# Shaping a nanobody against Escherichia coli YmjA

How can a binder grip a mostly helical surface where acidic side chains lie among hydrophobic ones? Burying a hydrophobic group is usually favorable, but burying a charge costs it its surrounding water. This is the problem posed by a site on YmjA, an uncharacterized Escherichia coli protein.

Target sequence: MNHDIPLKYFDIADEYATECAEPVAEAERTPLAHYFQLLLTRLMNNEEISEEAQHEMAAEAGINPVRIDEIAEFLNQWGNE

Starting nanobody: EVQLVESGGGLVQPGGSLRLSCAASGFEFDKHSMYWVRQAPGKGLEWVATIKSRTGRIYYVDSVKGRFTISRDNAKKSLYLQMNSLRAEDTAVYYCARMLYIRDDDLSGNTLKMYRGQGTLVTVSS

Computed backbone of the complex, before any changes:
Amino acid sequence: MNHDIPLKYFDIADEYATECAEPVAEAERTPLAHYFQLLLTRLMNNEEISEEAQHEMAAEAGINPVRIDEIAEFLNQWGNE
Amino acid sequence: EVQLVESGGGLVQPGGSLRLSCAASGFEFDKHSMYWVRQAPGKGLEWVATIKSRTGRIYYVDSVKGRFTISRDNAKKSLYLQMNSLRAEDTAVYYCARMLYIRDDDLSGNTLKMYRGQGTLVTVSS
Repeated sequence: MNHDIPLKYFDIADEYATECAEPVAEAERTPLAHYFQLLLTRLMNNEEISEEAQHEMAAEAGINPVRIDEIAEFLNQWGNE
Repeated sequence: EVQLVESGGGLVQPGGSLRLSCAASGFEFDKHSMYWVRQAPGKGLEWVATIKSRTGRIYYVDSVKGRFTISRDNAKKSLYLQMNSLRAEDTAVYYCARMLYIRDDDLSGNTLKMYRGQGTLVTVSS
């Protein structure tokens, strides 16, 4: 899965990194791209993504779960891309 | 309440063009990033294009780069997709979409979902 992450998820992760509160370390870049892939894939399947599912995906991708709400807001509404 | 209504679909020949529109209402359109997604017959949803709310940055799936252009008019609360050089594989129902993050601090926590309209059919066929 990780070696098959499409470039668009790295682009999204890089965009998130320009706006996030805590700086994204280089080592976090691939885990973040993986999380965006997991999350957006489920959203495209018309899933309503629970907080528990967000935490499960964060653990699978290897990202710090403190980023979960900020990432959802980044994808969501006003001002957050 | 929140409504997204797509239009502009139809039948075109390969190499043709179409312009899709999405009329939005019931939310602060200018503050939300907007998406085009599509569903080909018998397949799952595919992300096509994104336009960010504040920065205006634009992203496309590789298969449509150079052929499709997403744009928005915040004054008219409208989203557009200009589709050129259409191919048979572009045949799909096209949806405009936004994300919805529902916060619930006291109970089961926050949820995220995609909200999309009913769609508009694009058929590319000779």

All structures and outcomes here are computed, not measured, and real binding may differ. Residues are numbered sequentially along each chain, not by an antibody scheme. Each step alters the working design, the best so far, and is compared with it.

Step 1. Y101H changes the binder's CDR3. The starting design has no reliable placement on the target, so the contacts of Tyr101 are unknown. How does the variant fare? Prediction: about equally. Its placement is also uncertain, and the substitution is set aside.

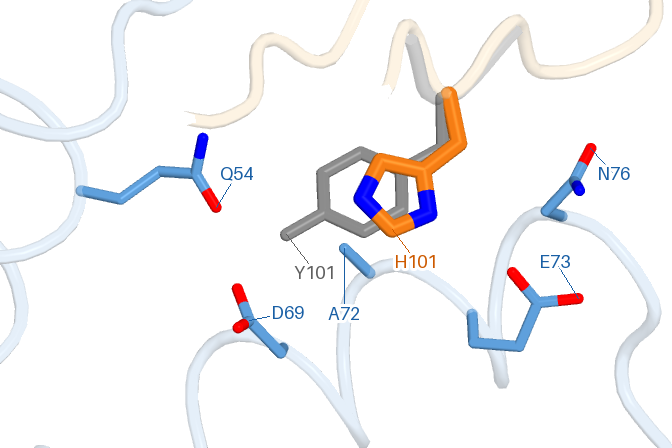
Y101H near target Asp69, Ala72 and Asn76, with the old side chain gray, the new one orange and target residues blue. Here and below, any dashes link polar atoms that lie close in one sampled model; the text counts only contacts that most of the models share.

Step 2. R54K in CDR2 comes with N110T in CDR3, and neither original residue has known partners. Would the pair leave binding unaffected? Prediction: no, binding would drop. Without a dependable structure, contacts cannot explain why, and neither substitution is kept.

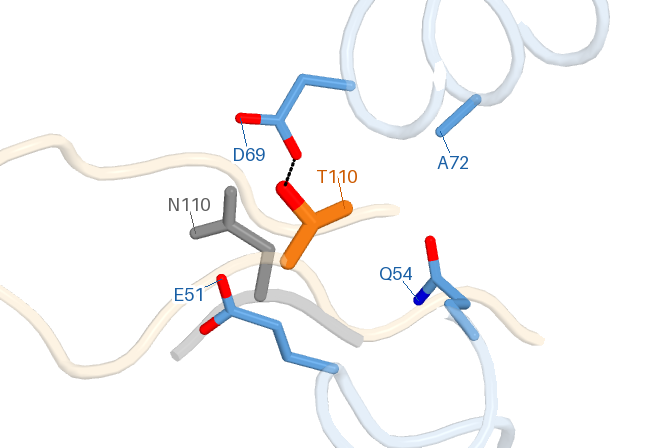
N110T with target Glu51, Gln54, Asp69 and Ala72.

Step 3. Y59L replaces a CDR2 tyrosine whose contacts are likewise unknown. Which way does affinity move? Prediction: sharply upward. The binder now has a credible placement, with its Leu59 against target Ile12 and Glu15. A compact aliphatic side chain may fit this helix better than a broad ring. Y59L enters the working design.

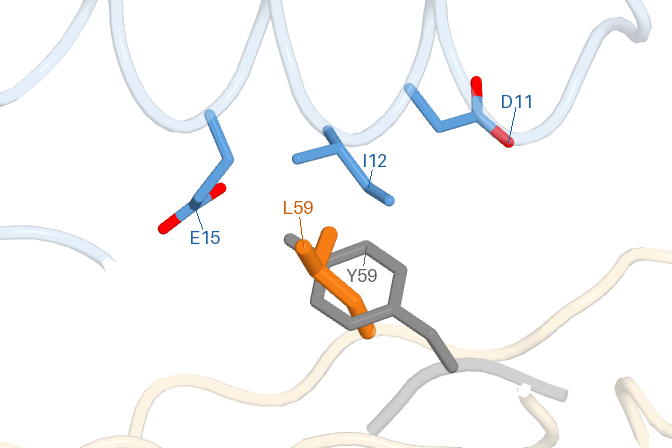
Y59L with target Asp11, Ile12 and Glu15.

Step 4. K52T shortens a CDR2 lysine that forms a salt bridge with target Glu19 and rests on Phe74 and Gln77. Is this a gain-of-affinity substitution? Prediction: no, it reduces affinity. Binder Thr52 and Ser33 now contact target Trp78, which apparently does not repay the lost charge pair. Lysine stays.

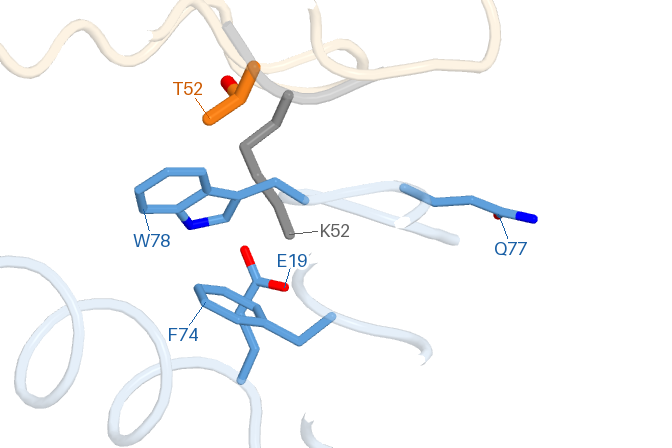
K52T with target Glu19, Phe74, Gln77 and Trp78.

Step 5. L59N changes the leucine lying against target Ile12 and Glu15, while K113E reverses a CDR3 charge beside target Glu48. How well does the binder bind afterward? Prediction: probably less well. Its Asn59 only grazes target Glu15, and its Glu113 puts a negative charge next to target Glu48. Lost packing, repulsion or both could be responsible. The pair is dropped.

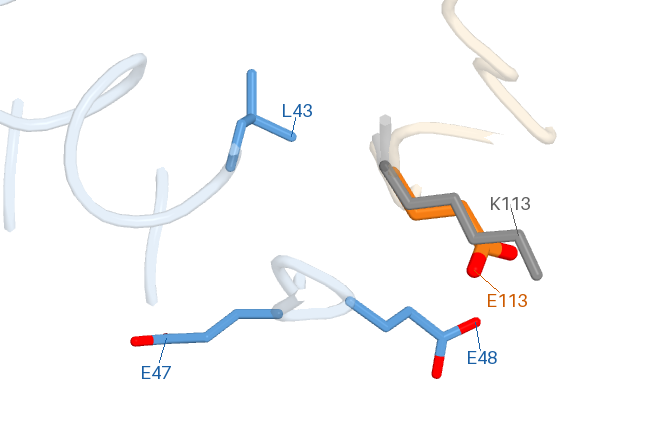
K113E with target Leu43, Glu47 and Glu48.

Step 6. K52Y puts an aromatic ring in place of the lysine paired with target Glu19. How does it compare with the working design? Prediction: it fares worse. The tyrosine lies against target Glu15, Phe74 and Gln77 but cannot form a salt bridge, suggesting that packing alone is a poor replacement. Lysine is retained.

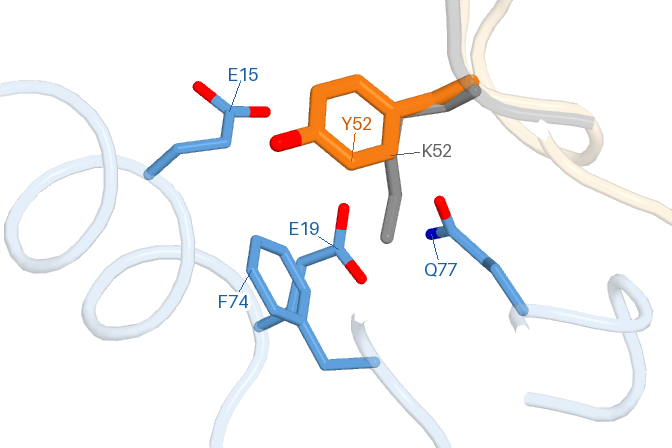
K52Y with target Glu15, Glu19, Phe74 and Gln77.

Step 7. Y101H returns, now in a design where binder Tyr101 hydrogen-bonds to target Asp69 and touches Ala72 and Asn76. Is it true that binding would be unchanged? Prediction: no, it would fall. Histidine keeps that packing but bonds to target Glu73 instead, and binder Asn110 also loses its bond to target Asp69. The shorter ring may be unable to reach that aspartate. Tyrosine stays.

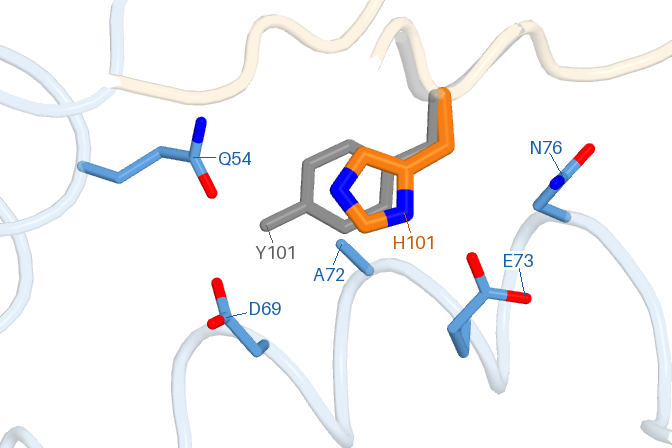
Y101H with target Asp69, Ala72, Glu73 and Asn76.

Step 8. H32Y replaces a CDR1 histidine hydrogen-bonded to target Asn76, and K52T removes the lysine that pairs with target Glu19. Where does affinity go? Prediction: it stays roughly put. Binder Tyr32 lies against target Asn76 and Gln77, while binder Ser33, Thr50 and Thr52 gather around target Trp78. Since K52T alone fares worse, the tyrosine seems to compensate, perhaps through this added packing. The working design is unchanged.

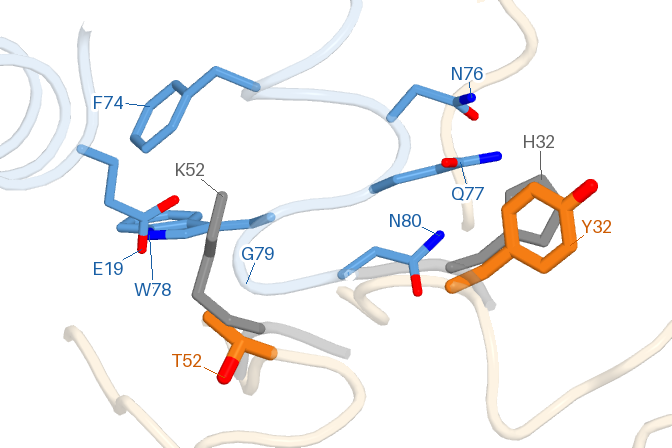
H32Y and K52T with target Glu19, Asn76, Gln77 and Trp78.

Step 9. Y101R exchanges the tyrosine bonded to target Asp69 for a positively charged residue. Does affinity gain? Prediction: no, it declines. Arginine touches target Glu73 and Asn76 and bonds to the backbone of Asp69, forming no salt bridge despite the nearby acids. Binder Lys52 also loses target Glu19. A flexible chain may hold this spot less well than tyrosine, which remains.

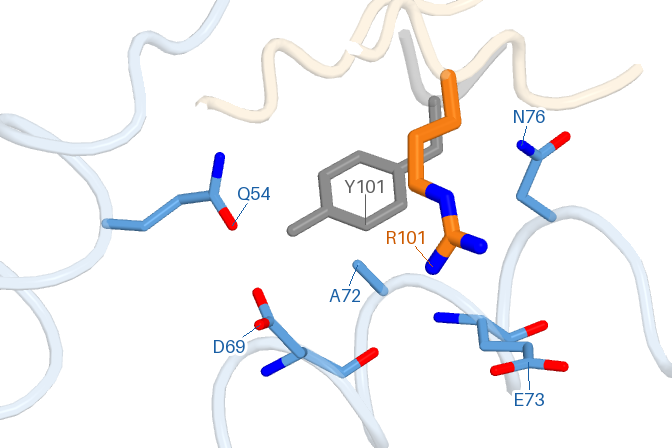
Y101R with target Asp69, Ala72, Glu73 and Asn76.

Step 10. K31N alters a CDR1 lysine that only brushes target Asn76, Gln77 and Trp78. How well does this variant bind? Prediction: probably slightly better than before. The asparagine makes only glancing contact with target Asn76 and Gln77, so the contacts do not explain the small gain. K31N joins Y59L in the working design.

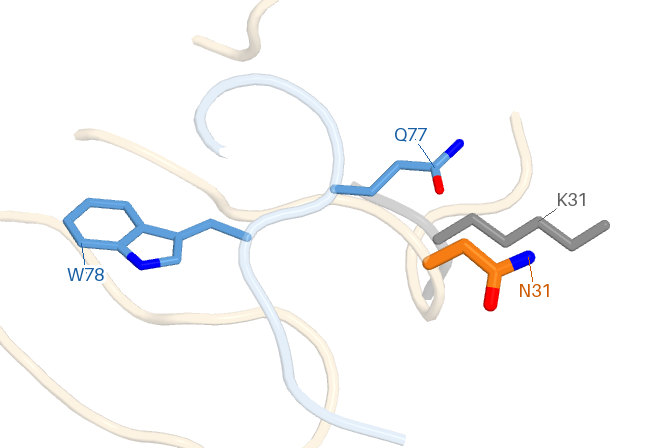
K31N with target Gln77 and Trp78.

Step 11. K52N replaces the lysine that now touches target Trp78 while still pairing with Glu19. How does the variant fare? Prediction: worse. Asparagine hydrogen-bonds to target Glu15, and binder Arg57 loses its salt bridge to that same residue. A neutral hydrogen bond seems a poor trade for the charge pairs along this acidic helix. The substitution is discarded.

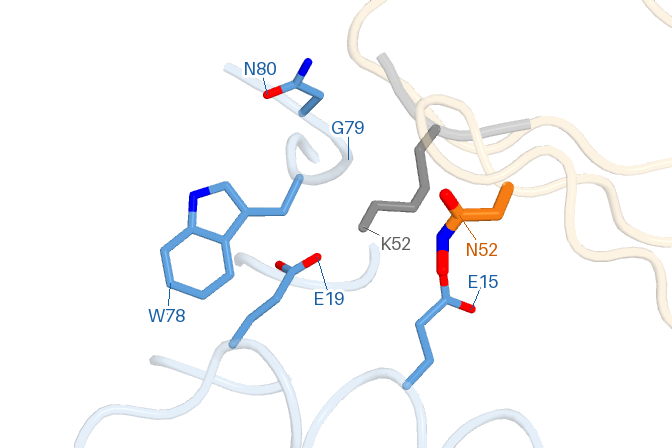
K52N with target Glu15, Glu19 and Trp78.

Step 12. Y101H is tried with K31N in place. Here the tyrosine bonds to target Asp69 and lies along Ala72, Glu73 and Asn76. Would binding be unaffected this time? Prediction: no, it would weaken. Histidine leaves those partners for target Trp78, and binder Val37 and Leu59 lose hydrophobic contacts. The tyrosine may help set the whole binder's position, and it is kept.

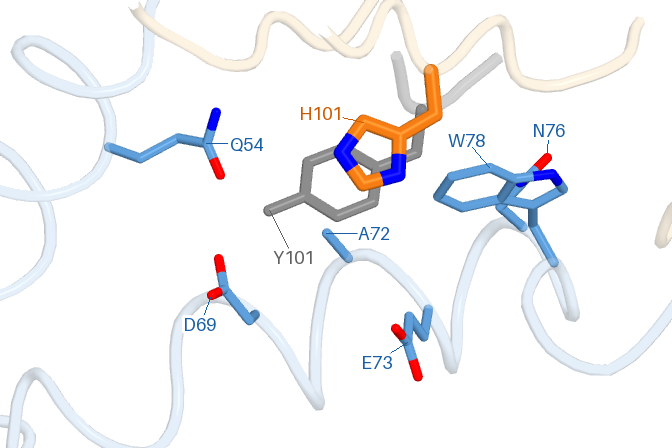
Y101H with target Asp69, Glu73, Asn76 and Trp78.

Step 13. H32T changes the histidine that hydrogen-bonds to both the side chain and backbone of target Asn76. In which direction does affinity move? Prediction: essentially nowhere. Threonine bonds to and rests against target Gln77, plausibly trading one polar contact for a comparable one. Histidine remains in the working design.

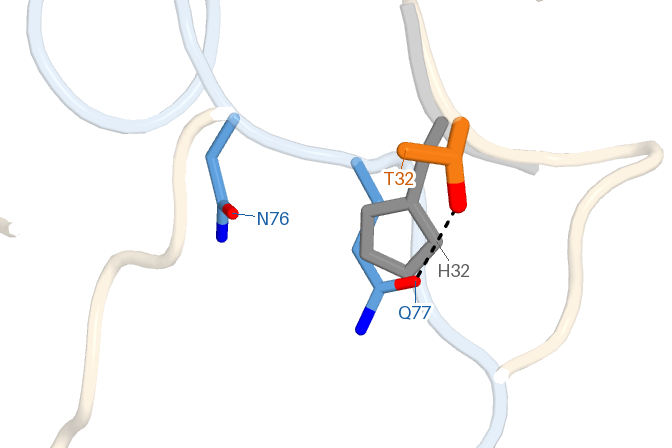
H32T with target Asn76 and Gln77.

Step 14. L112I moves the branch point of a CDR3 side chain nestled among target Leu39, Leu43 and Ala72. Is this a gain in affinity? Prediction: no, it is a loss. Isoleucine preserves the backbone hydrogen bond to target Ile49 but exchanges contact with target Leu39 for Leu75. Branching nearer the backbone may fit this hydrophobic patch less well, so leucine stays.

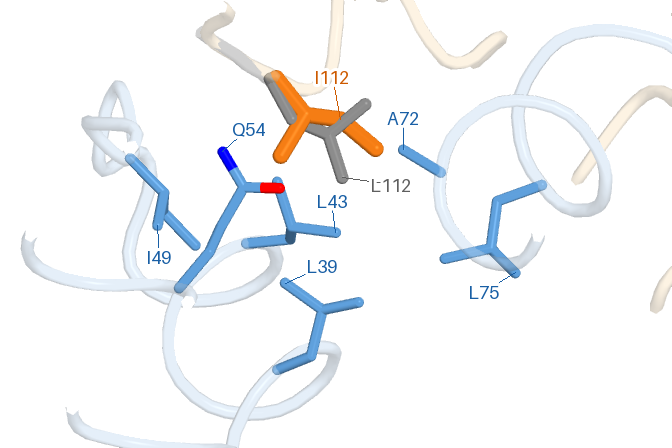
L112I with target Leu39, Leu43, Ile49, Ala72 and Leu75.

Step 15. S33E changes a CDR1 serine whose backbone bonds to that of target Asn76, and K52R replaces the lysine contacting target Glu19 and Trp78. How well does the binder bind with both? Prediction: probably better. Its Glu33 keeps the backbone bond, lies along target Leu75, Asn76 and Gln77, and bonds to the backbone of Trp78. Its Arg52 preserves the salt bridge to target Glu19, rests on Glu15 and Phe74, and bonds to the Phe74 backbone. Either longer side chain could supply the gain, and both are carried forward.

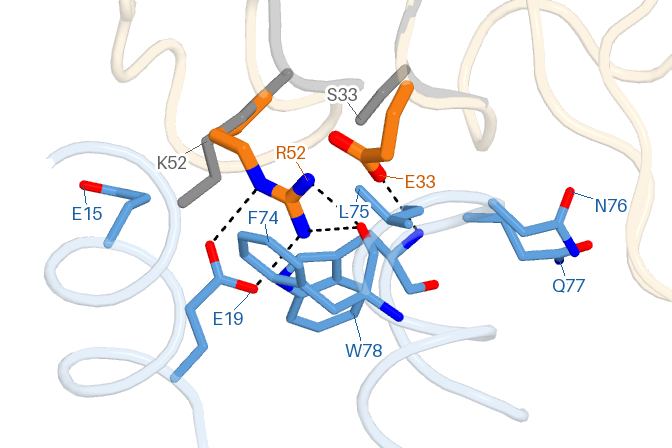
S33E and K52R with target Glu15, Glu19, Phe74, Asn76 and Trp78.

Step 16. N31T changes an asparagine now joined backbone to backbone with target Trp78, and L112V shortens the leucine among target Leu39, Leu43 and Ala72. How does this pair fare? Prediction: it fares worse. Threonine bonds to target Gln77 instead, while valine keeps target Leu43 and the Ile49 backbone bond but loses Leu39 and Ala72. The lost packing echoes step 14, though either substitution could contribute. Neither is kept.

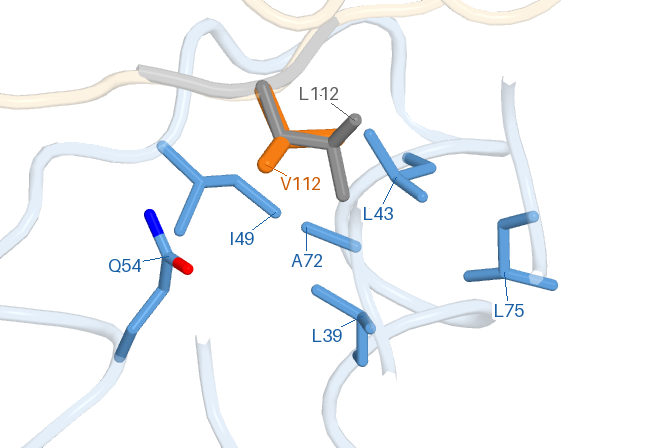
L112V with target Leu39, Leu43, Ile49 and Ala72.

The best design carries K31N, S33E, K52R and Y59L. It is predicted to bind far better than the start, with moderate confidence in the modelled interface.

Final sequence: EVQLVESGGGLVQPGGSLRLSCAASGFEFDNHEMYWVRQAPGKGLEWVATIRSRTGRILYVDSVKGRFTISRDNAKKSLYLQMNSLRAEDTAVYYCARMLYIRDDDLSGNTLKMYRGQGTLVTVSS

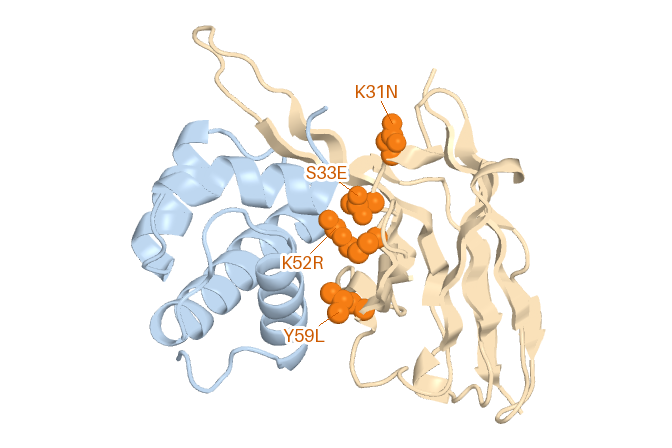
The whole final complex, with the target pale blue, the binder pale orange and side chains that differ from the start as orange spheres.

What does this target want from a binder? The predictions favor well-fitted hydrophobic side chains. Leucine at binder position 59, against target Ile12, brings the largest gain, and leucine at 112 reaches target Leu39 where isoleucine and valine do not. Binder Val37, Leu45, Trp47 and Met114 cover target Met44, although no step tests them.

Around that packing, the predictions favor a long, positive side chain at binder position 52 facing target Glu19, and tyrosine at 101 reaching target Asp69. Binder Arg57 and Arg103, also untested, pair with further target acids. CDR1 hydrogen-bonds to the target backbone from Leu75 to Trp78, with binder position 32 tolerating some variety and Glu33 favored together with Arg52. The predictions argue against neutralizing binder position 52 without compensation, replacing Tyr101 with histidine or arginine, and branching near the backbone at 112. They also disfavor combining a polar residue at 59 with an acid at 113, beside target Glu48.